Biochemist: The target is a DUF2173 family protein from an unclassified Guyparkeria: MSDLKTLSSMPGTVAAFQFDEEGRFEDAVITDDVVIDRDTLDLLGHLCVANMAIGAMQARGWEGMSDVKGFYPVQGFTFVGLDWSAVSRGHQGVVLSNDKADFDAAYKALAG

The starting design is a 74-residue minibinder: SDDDDDDDSLLEKYPDDPYIIYISPDGNRLVIIFLIDGDDDSGEPSVVVAGVDDDGDVLARYKMPLSLYLKLFL

A model of the two together, with the target as the first chain:
């Protein structure tokens, strides 16, 4: 599990946050509190846990449809939206502004 | 290798569409899912689901309406 302050120093980071096994908020370093607050990060923590379960189902479904193995299980994900993005691995995540984000670097930094 | 074989660059094909990538533990397999807007504001979105290997090759790709995607995968 990586240091939240180090995660928050990456280019484009709006917040680095940590959640429990159920997605409940535990801690964060918020770089831009106009863009995001703790209530939103609690929601995002729950969404990260839910999305890992959905991703595992999708990876298994993909293997069944394609007959190609090796996609399941899922370790983490990168979500890229229109204006903002999130990268999550384990029980940590980062919210990134698309203008400056380096998604590969962010995923690797979460390698904890 | 011909130009038609170079559609491995999925991110270049859908540069303005939101997507999610699910990453295997060794990082060598990626499932990439794009949400593609319909033809107009009232059109149903589509989903493109692709698997990519450690060489960057697209192993298979499917496009389907969002409603079908939800029934098959969720």
């Amino acid at each position: 599990m990586s240091d939240l302050k180090t995660l928050s120093s990456m280019p484009g980071t709006v917040a680095a946050f940590q959640f429990d096994e159920e997605g409940r908020f535990e801690d964060a370093v918020i770089t831009d509190d106009v863009v995001i607050d703790r209530d939103t990060l609690d929601l995002l923590g729950h969404l990260c846990v839910a999305n890992m379960a959905i991703g595992a189902m999708q990876a298994r479904g993909w293997e069944g449809m394609s007959d190609v193995k090796g996609f399941y299980p899922v370790q983490g994900f990168t979500f890229v939206g229109l204006d903002w993005s999130a990268v999550s691995r384990g029980h940590q995540g980062v919210v990134l502004s698309n203008d400056k984000a380096d998604f590969d670097a962010a995923y690797k930094a979460l390698a904890g | 290798s011909d130009d038609d074989d170079d559609d491995d660059s999925l991110l270049e094909k859908y540069p303005d569409d939101p997507y999610i990538i699910y990453i295997s533990p060794d990082g060598n397999r990626l499932v990439i899912i794009f949400l593609i807007d319909g033809d107009d504001d009232s059109g149903e979105p589509s989903v493109v689901v692709a698997g990519v290997d450690d060489d960057g090759d697209v192993l298979a790709r499917y496009k389907m309406p969002l409603s079908l995607y939800l029934k098959l995968f969720l």

Where do they meet?

Structural biologist: The binder's first strand pairs with a target strand, making backbone hydrogen bonds to Gln75, Gly76, Thr78 and Val80. Binder side chains also cover a target helix bearing Asn51, Gln58, Trp62 and Met65, and a loop around Gly70 and Phe71. All the structures and binding effects here come from computation, not measurement.

Biochemist: Which way does binding move if we mutate the binder's tyrosine 22 to phenylalanine and arginine 61 to alanine?

Structural biologist: It is predicted to stay flat, so the starting design remains the parent, the one we build on. Phe22, in the first strand, loses the hydrogen bond to target Asn51 but still lies against Asn51, Gly55, Val74 and Phe77, and adds Gln58. That suggests the hydroxyl is dispensable. Position 61 only grazes target Trp62 either way.

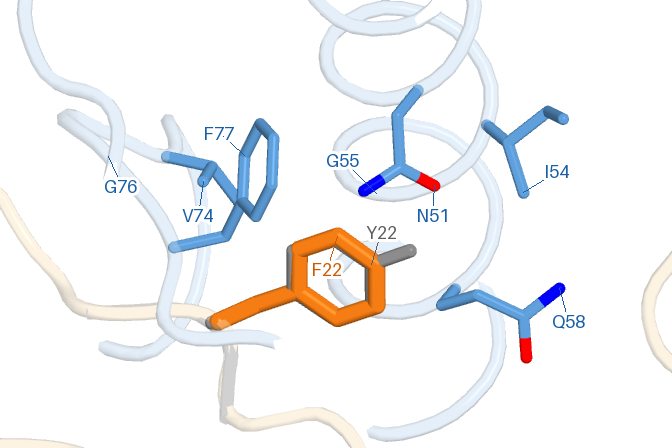
Tyrosine 22 to phenylalanine, with the old side chain gray, the new one orange, and target residues including Asn51 and Phe77 blue. Throughout, dashed lines are the polar contacts of just the one model drawn; the text follows the consensus of the predictions, so the two can differ.

Biochemist: Should a variant with tyrosine 22 to arginine and valine 52 to leucine keep, gain or lose binding?

Structural biologist: It is expected to lose a great deal. No reliable bound structure emerges, so I can only infer that charged arginine suits the ring's partly hydrophobic site poorly. Val52, in the third strand, only brushes target Phe71, but its mutation could contribute.

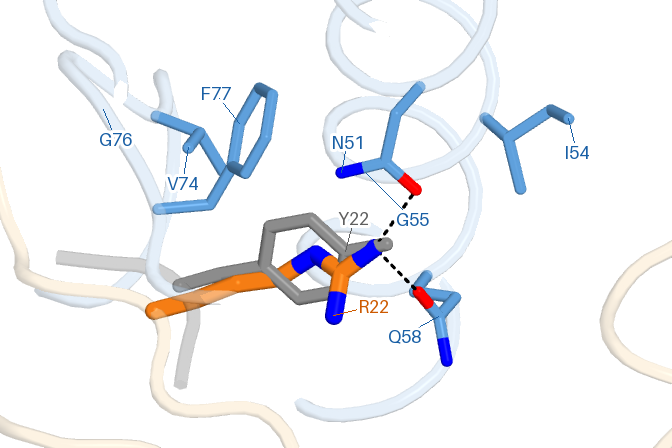
Tyrosine 22 to arginine, with target Asn51, Gly55, Val74 and Phe77.

Biochemist: Give me a verdict on proline 15 to lysine with isoleucine 23 to threonine: tighter, looser or the same?

Structural biologist: Much tighter in the prediction, and this becomes the parent. The contacts don't explain so large a gain. Loop position 15 has no stable target contact before or after. Thr23 keeps isoleucine's backbone bonds to target Gln75 and Gly76 and its packing against Tyr107. Elsewhere, binder Leu74 picks up target Gln58. Neither mutation can take the credit alone.

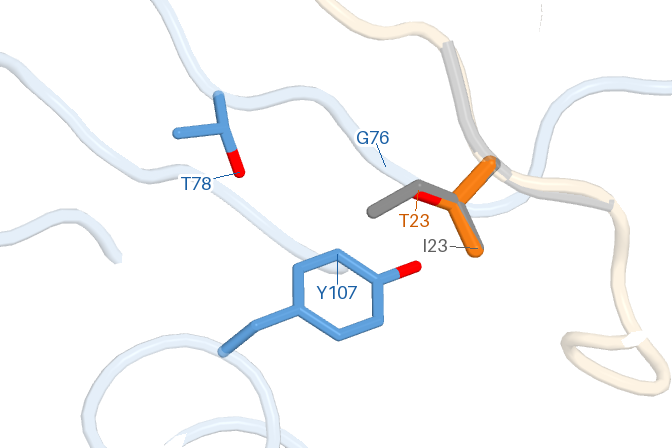
Isoleucine 23 to threonine, with target Gly76, Thr78 and Tyr107.

Biochemist: How do isoleucine 33 to valine and alanine 50 to asparagine affect the favorability of binding?

Structural biologist: The computed favorability drops sharply. These residues, in the second and third strands, lose their light touches on target Gln58 and Trp62, respectively. Binder Phe73 also leaves target Gly61 and Met65, and Leu74 leaves Gln58. Perhaps the mutations disturb how the sheet supports the binder's last helix.

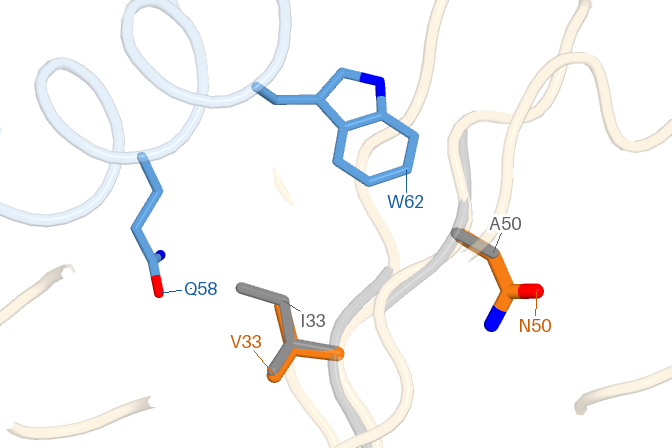
Isoleucine 33 to valine and alanine 50 to asparagine, with target Gln58 and Trp62.

Biochemist: Before I order tyrosine 19 to phenylalanine with tyrosine 22 to asparagine, does that hurt binding?

Structural biologist: Yes, predicted binding suffers badly, with no trustworthy placement on the target. In the parent, Tyr19 pairs with target Val80 through its backbone, which phenylalanine could also do. Tyr22 hydrogen-bonds to target Asn51 and Gln58 and rests on Val74 and Phe77. I suspect the loss of that ring, although the mutations aren't separated.

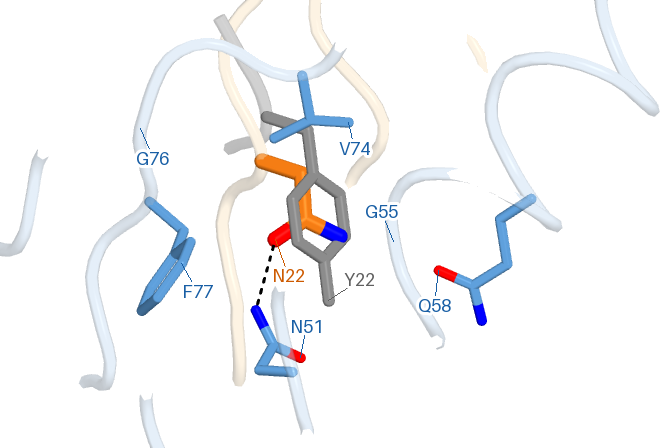
Tyrosine 22 to asparagine, with target Asn51, Gln58, Val74 and Phe77.

Biochemist: In which direction does leucine 74 to asparagine move binding?

Structural biologist: Upward, by prediction, and this variant is the new parent. The binder's terminal residue gives up packing against target Gln58 and just skims Ile54. Farther off, binder Ser24 and Asn28 gain hydrogen bonds to the backbone of target Gly70, and Ser24 meets Phe71. Binder Arg29 leaves that loop, and Pro25 loses its backbone bond to target Gln75. The benefit may therefore be indirect, through a different grip on the loop.

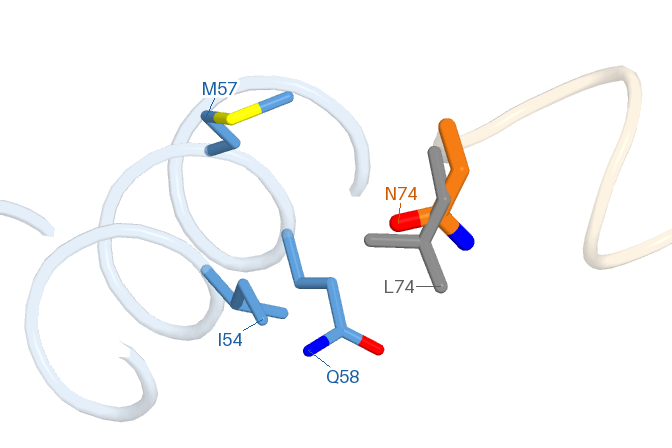
Leucine 74 to asparagine, with target Ile54, Met57 and Gln58.

Biochemist: Is phenylalanine 73 to isoleucine with asparagine 74 to glycine expected to keep, gain or lose binding?

Structural biologist: Likely to keep it, and the parent stays. Phe73, in the second helix, covers target Gln58, Gly61, Trp62 and Met65. Isoleucine reaches only Gln58, and Gly74 makes no lasting contact. Apparently that broad aromatic coverage isn't essential.

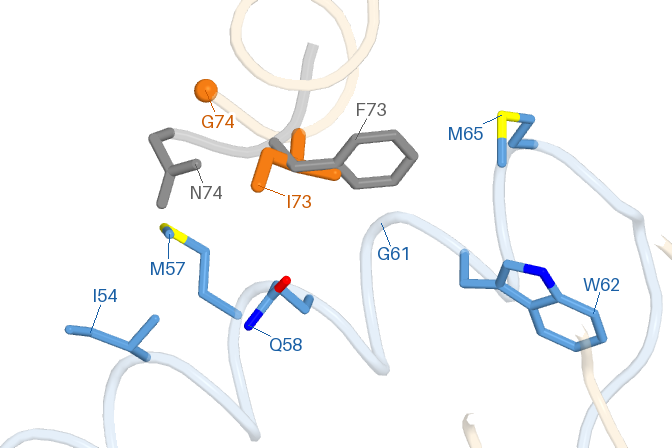
Phenylalanine 73 to isoleucine and asparagine 74 to glycine, with target Ile54, Gln58, Trp62 and Met65.

Biochemist: Tighter, looser or the same for aspartate 7 to leucine with phenylalanine 73 to methionine?

Structural biologist: Tighter, as modelled, so both mutations enter the parent. Met73 retains target Gln58, Gly61 and Met65 but not Trp62, while binder Leu59 loses target Phe71. Position 7, in the first helix, has no persistent target contact in either form. Flexible methionine may fit the helix surface better, or leucine may help by removing a charge from a very acidic stretch of the binder. The contacts don't settle it.

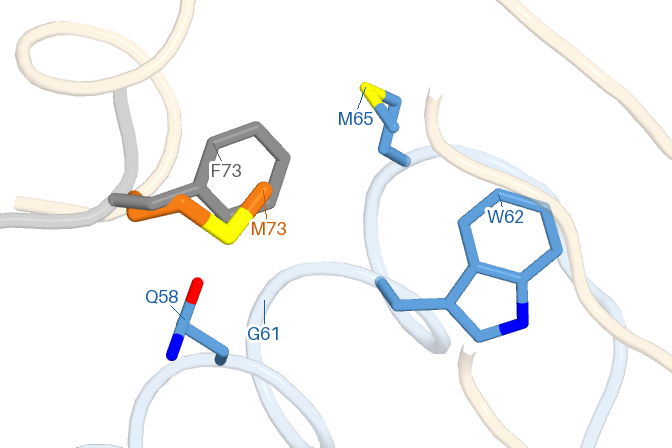
Phenylalanine 73 to methionine, with target Gln58, Gly61, Trp62 and Met65.

Biochemist: What happens to the favorability of binding with leucine 59 to phenylalanine and methionine 64 to phenylalanine?

Structural biologist: It is predicted to go down. Both sit in the fourth strand. Phe59 keeps target Val68 and adds Phe71, while Phe64 keeps Met65. However, binder Leu30, Tyr62 and Tyr69 lose packing against target Ala59, Ser66 and Gln58, respectively. The bulkier rings may push neighboring surfaces apart.

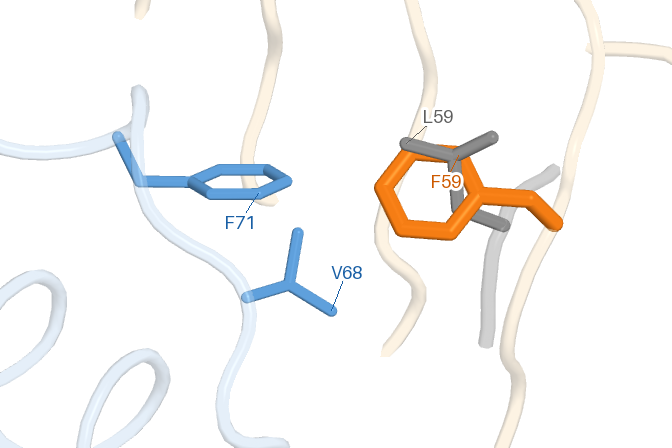
Leucine 59 to phenylalanine, with target Val68 and Phe71.

Biochemist: Before aspartate 16 to lysine goes on the order sheet, does it hurt binding?

Structural biologist: No, it is computed to be essentially neutral, and it isn't carried forward. Either side chain at this loop position only grazes target Leu82, which may be why reversing the charge matters so little.

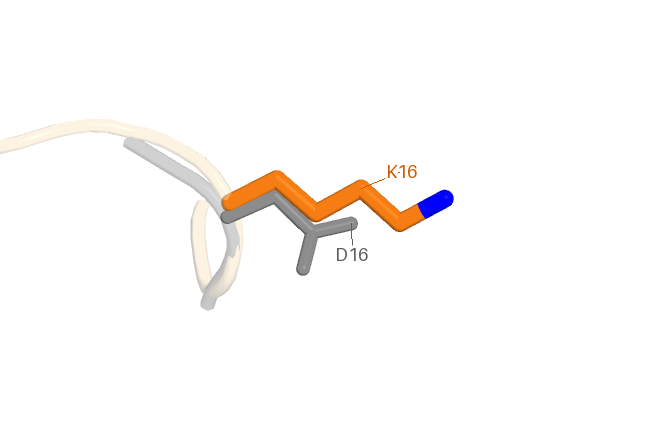
Aspartate 16 to lysine, with no target residue near enough to be drawn.

Biochemist: Where does binding go with glycine 51 to valine?

Structural biologist: Downward, in the prediction. Gly51, in the third strand, scarcely meets target Trp62 and Phe71, whereas valine presses against Phe71. Binder Tyr22 gains target Trp62, and Pro25 shifts from target Gln75 to Phe71 and Tyr72. Meanwhile, binder Ser24 and Asn28 both lose their bonds to Gly70. The added side chain seems to displace the target loop, at a cost the new packing doesn't repay.

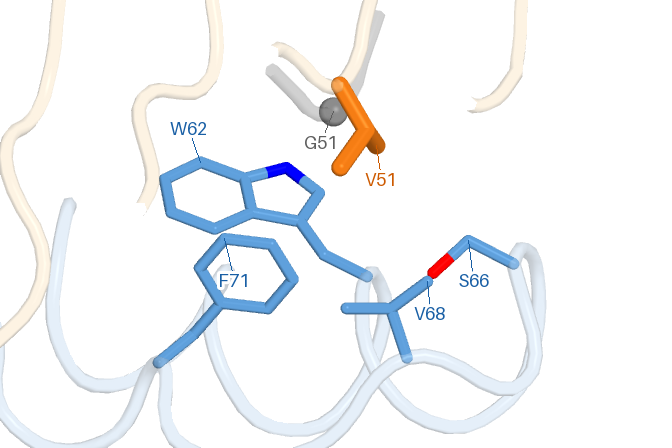
Glycine 51 to valine, with target Trp62, Ser66, Val68 and Phe71.

Biochemist: Would you expect asparagine 28 to lysine with methionine 73 to leucine to keep, gain or lose binding?

Structural biologist: Likely to lose binding. Asn28, in the second strand, bonds to target Gly70 and nestles against Phe71, but lysine holds neither. Binder Ser24 loses its Gly70 bond too, and Arg29 returns to the loop. Leu73 keeps target Gln58 and trades Gly61 and Met65 for Met57. The lost loop bonds are a plausible cause, though either mutation could matter.

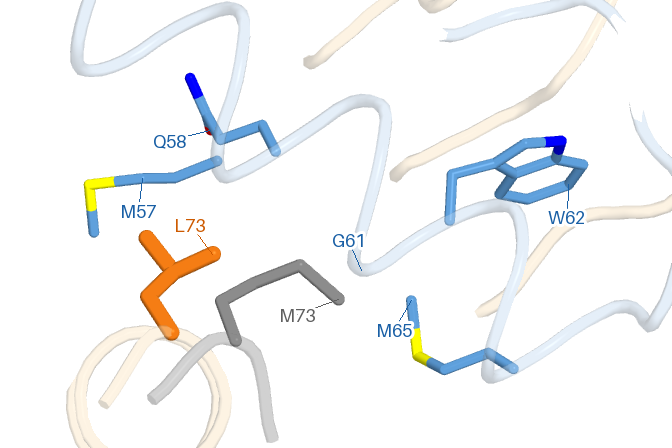
Methionine 73 to leucine, with target Met57, Gln58, Gly61 and Met65.

Biochemist: What is your verdict on isoleucine 20 to methionine with valine 49 to lysine?

Structural biologist: Far looser, by prediction. Met20, in the first strand, keeps target Phe77 and Phe79 and adds Asn51. Lys49, in the third, keeps target Trp62 and hydrogen-bonds to Gln58. Yet binder Tyr22 loses its own bond to Gln58, and both Gly70 bonds disappear. Lysine may compete for Gln58 while bringing charge into a hydrophobic patch, and replacing two beta-branched residues may also weaken the sheet.

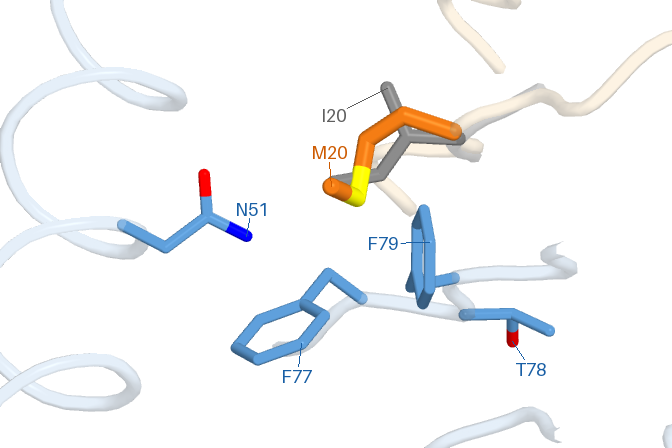
Isoleucine 20 to methionine, with target Asn51, Phe77 and Phe79.

Biochemist: How does the favorability of binding respond to serine 24 to leucine with tyrosine 62 to glutamine?

Structural biologist: It falls steeply in the model. Leu24, ending the first strand, touches target Phe71 and Val74 but has no hydroxyl to offer Gly70. Binder Tyr62, in the fourth strand, spans target Trp62, Met65 and Ser66, whereas glutamine hardly reaches Trp62. Losing either the hydrogen bond or the aromatic surface could account for it.

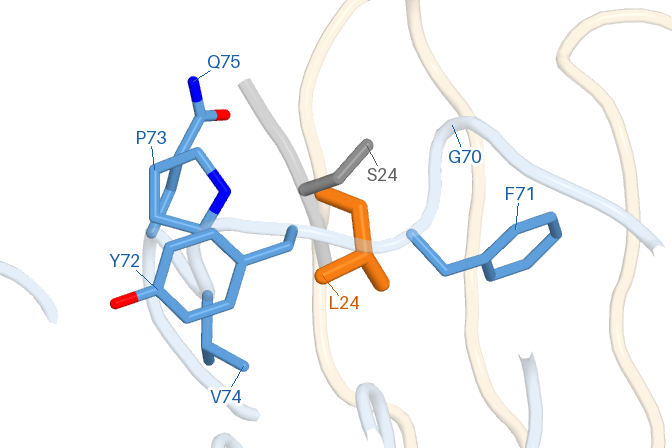
Serine 24 to leucine, with target Gly70, Phe71 and Val74.

Biochemist: If I order glycine 51 to valine with tyrosine 62 to serine, does binding suffer?

Structural biologist: Yes, the predicted loss is large. Val51 meets target Ser66, Val68 and Phe71, and binder Ser24 again loses Gly70. Little Ser62 only brushes target Met65, giving up the ring's packing against Trp62. The drop exceeds that for valine alone, which suggests that the binder's Tyr62 matters.

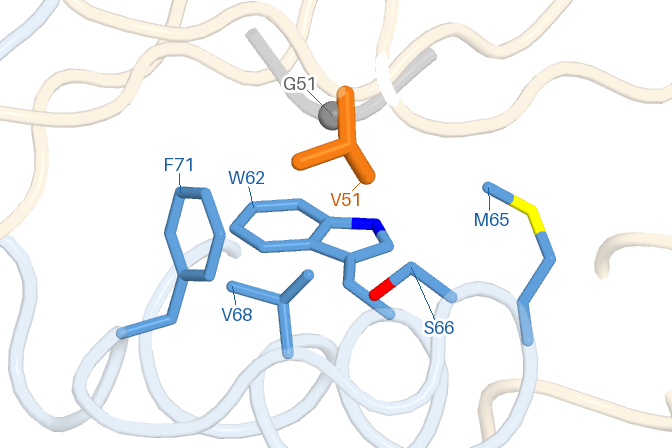
Glycine 51 to valine, with target Trp62, Met65, Ser66, Val68 and Phe71.

Biochemist: Which way does binding move when glycine 51 to valine comes with tyrosine 69 to phenylalanine?

Structural biologist: Far downward, as computed. Val51 again leans on target Phe71, and binder Ser24 loses its loop bond. Tyr69, in the second helix, packs against and hydrogen-bonds to target Gln58, while phenylalanine makes only glancing contact. Binder Tyr22 loses its Gln58 bond as well. Since valine alone costs less, the Tyr69 hydroxyl appears useful, at least in this background.

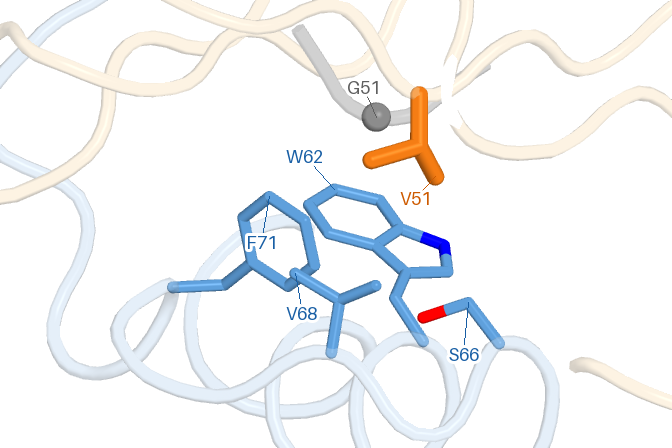
Glycine 51 to valine, with target Trp62, Val68 and Phe71.

Biochemist: Should isoleucine 20 to glutamine with alanine 60 to valine keep, gain or lose binding?

Structural biologist: It is expected to lose heavily, and no dependable complex is predicted. In the parent, Ile20 lies against target Phe77 and Phe79, and Ala60, in the fourth strand, against Trp62. Polar glutamine may be a poor partner for those rings, or valine may crowd the tryptophan.

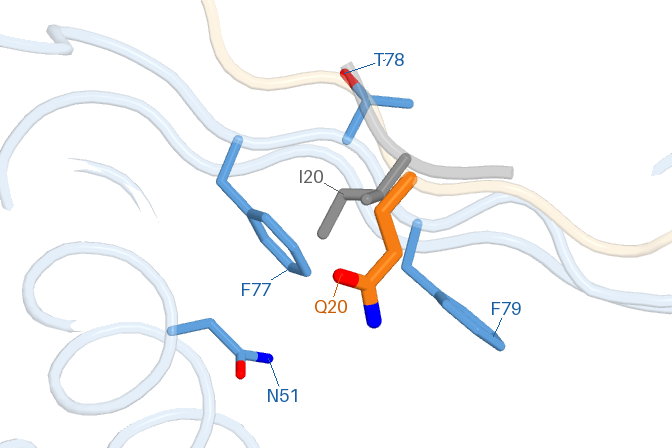
Isoleucine 20 to glutamine, with target Asn51, Phe77 and Phe79.

Biochemist: Is binding tighter, looser or the same with isoleucine 32 to valine and methionine 73 to leucine?

Structural biologist: Predicted to be about the same, so the parent stands. Position 32, in the second strand, skims target Gln58 either way. Leu73 keeps only Gln58, and binder Leu59 regains target Phe71. Leucine's being tolerated here points to the mutation of Asn28 as the likelier problem in the earlier pairing.

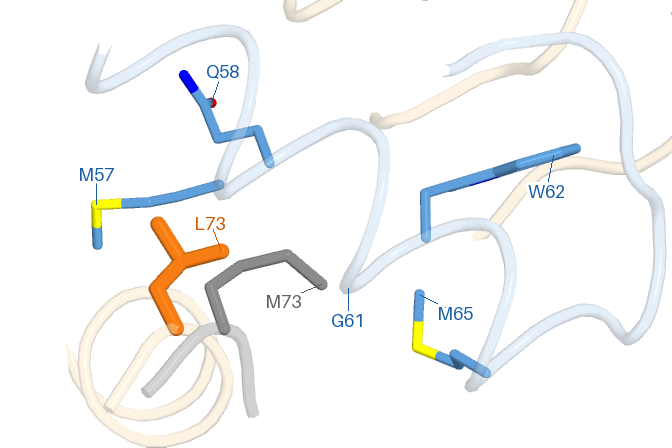
Methionine 73 to leucine, with target Gln58, Gly61, Trp62 and Met65.

Biochemist: Which design comes out best overall?

Structural biologist: The one carrying aspartate 7 to leucine, proline 15 to lysine, isoleucine 23 to threonine, phenylalanine 73 to methionine and leucine 74 to asparagine. Its interface is confidently modelled, and it is predicted to bind far better than the starting design. Its sequence is: SDDDDDLDSLLEKYKDDPYIIYTSPDGNRLVIIFLIDGDDDSGEPSVVVAGVDDDGDVLARYKMPLSLYLKLMN

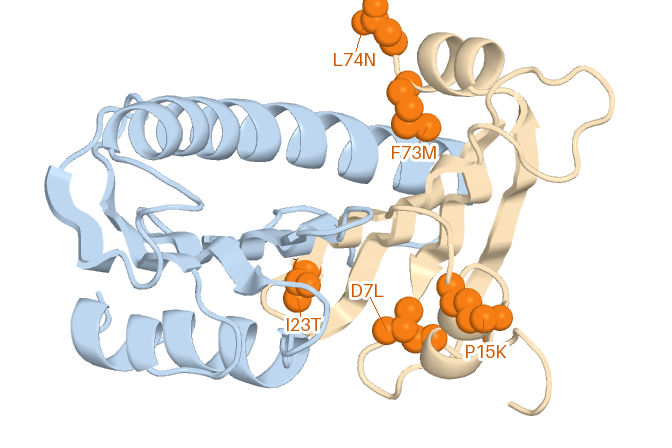
The whole final complex, with the target pale blue, the binder pale orange, and side chains that differ from the start as orange spheres.

Biochemist: So what does this target want from a binder?

Structural biologist: The predictions favor a first strand that pairs with the target through the backbones of residues 19, 21 and 23. It presents hydrophobic Ile20 to target Phe77 and Phe79, and an aromatic ring at 22, where tyrosine or phenylalanine serves. Thr23 is favored together with Lys15, for reasons the contacts leave open.

Along the target helix, they favor binder Val49, Ala60 and Tyr62 as nonpolar and aromatic cover for Trp62, with Tyr69 offering a hydroxyl to Gln58. Position 73 accepts several hydrophobic side chains, the best design pairing Met73 with Leu7, and asparagine does better than leucine at 74. At the target loop, they favor small polar Ser24 and Asn28 bonding to the Gly70 backbone, with binder Gly51 leaving room for target Phe71.

They argue against replacing the rings at 22 or 62 with polar side chains, putting polarity or charge at 20, 49 or 50, and adding bulk at 24, 51, 59 or 64, though most of that evidence comes from paired mutations. Extra contact is no gain in these models when it comes at the expense of the hydrogen bonds to the target loop.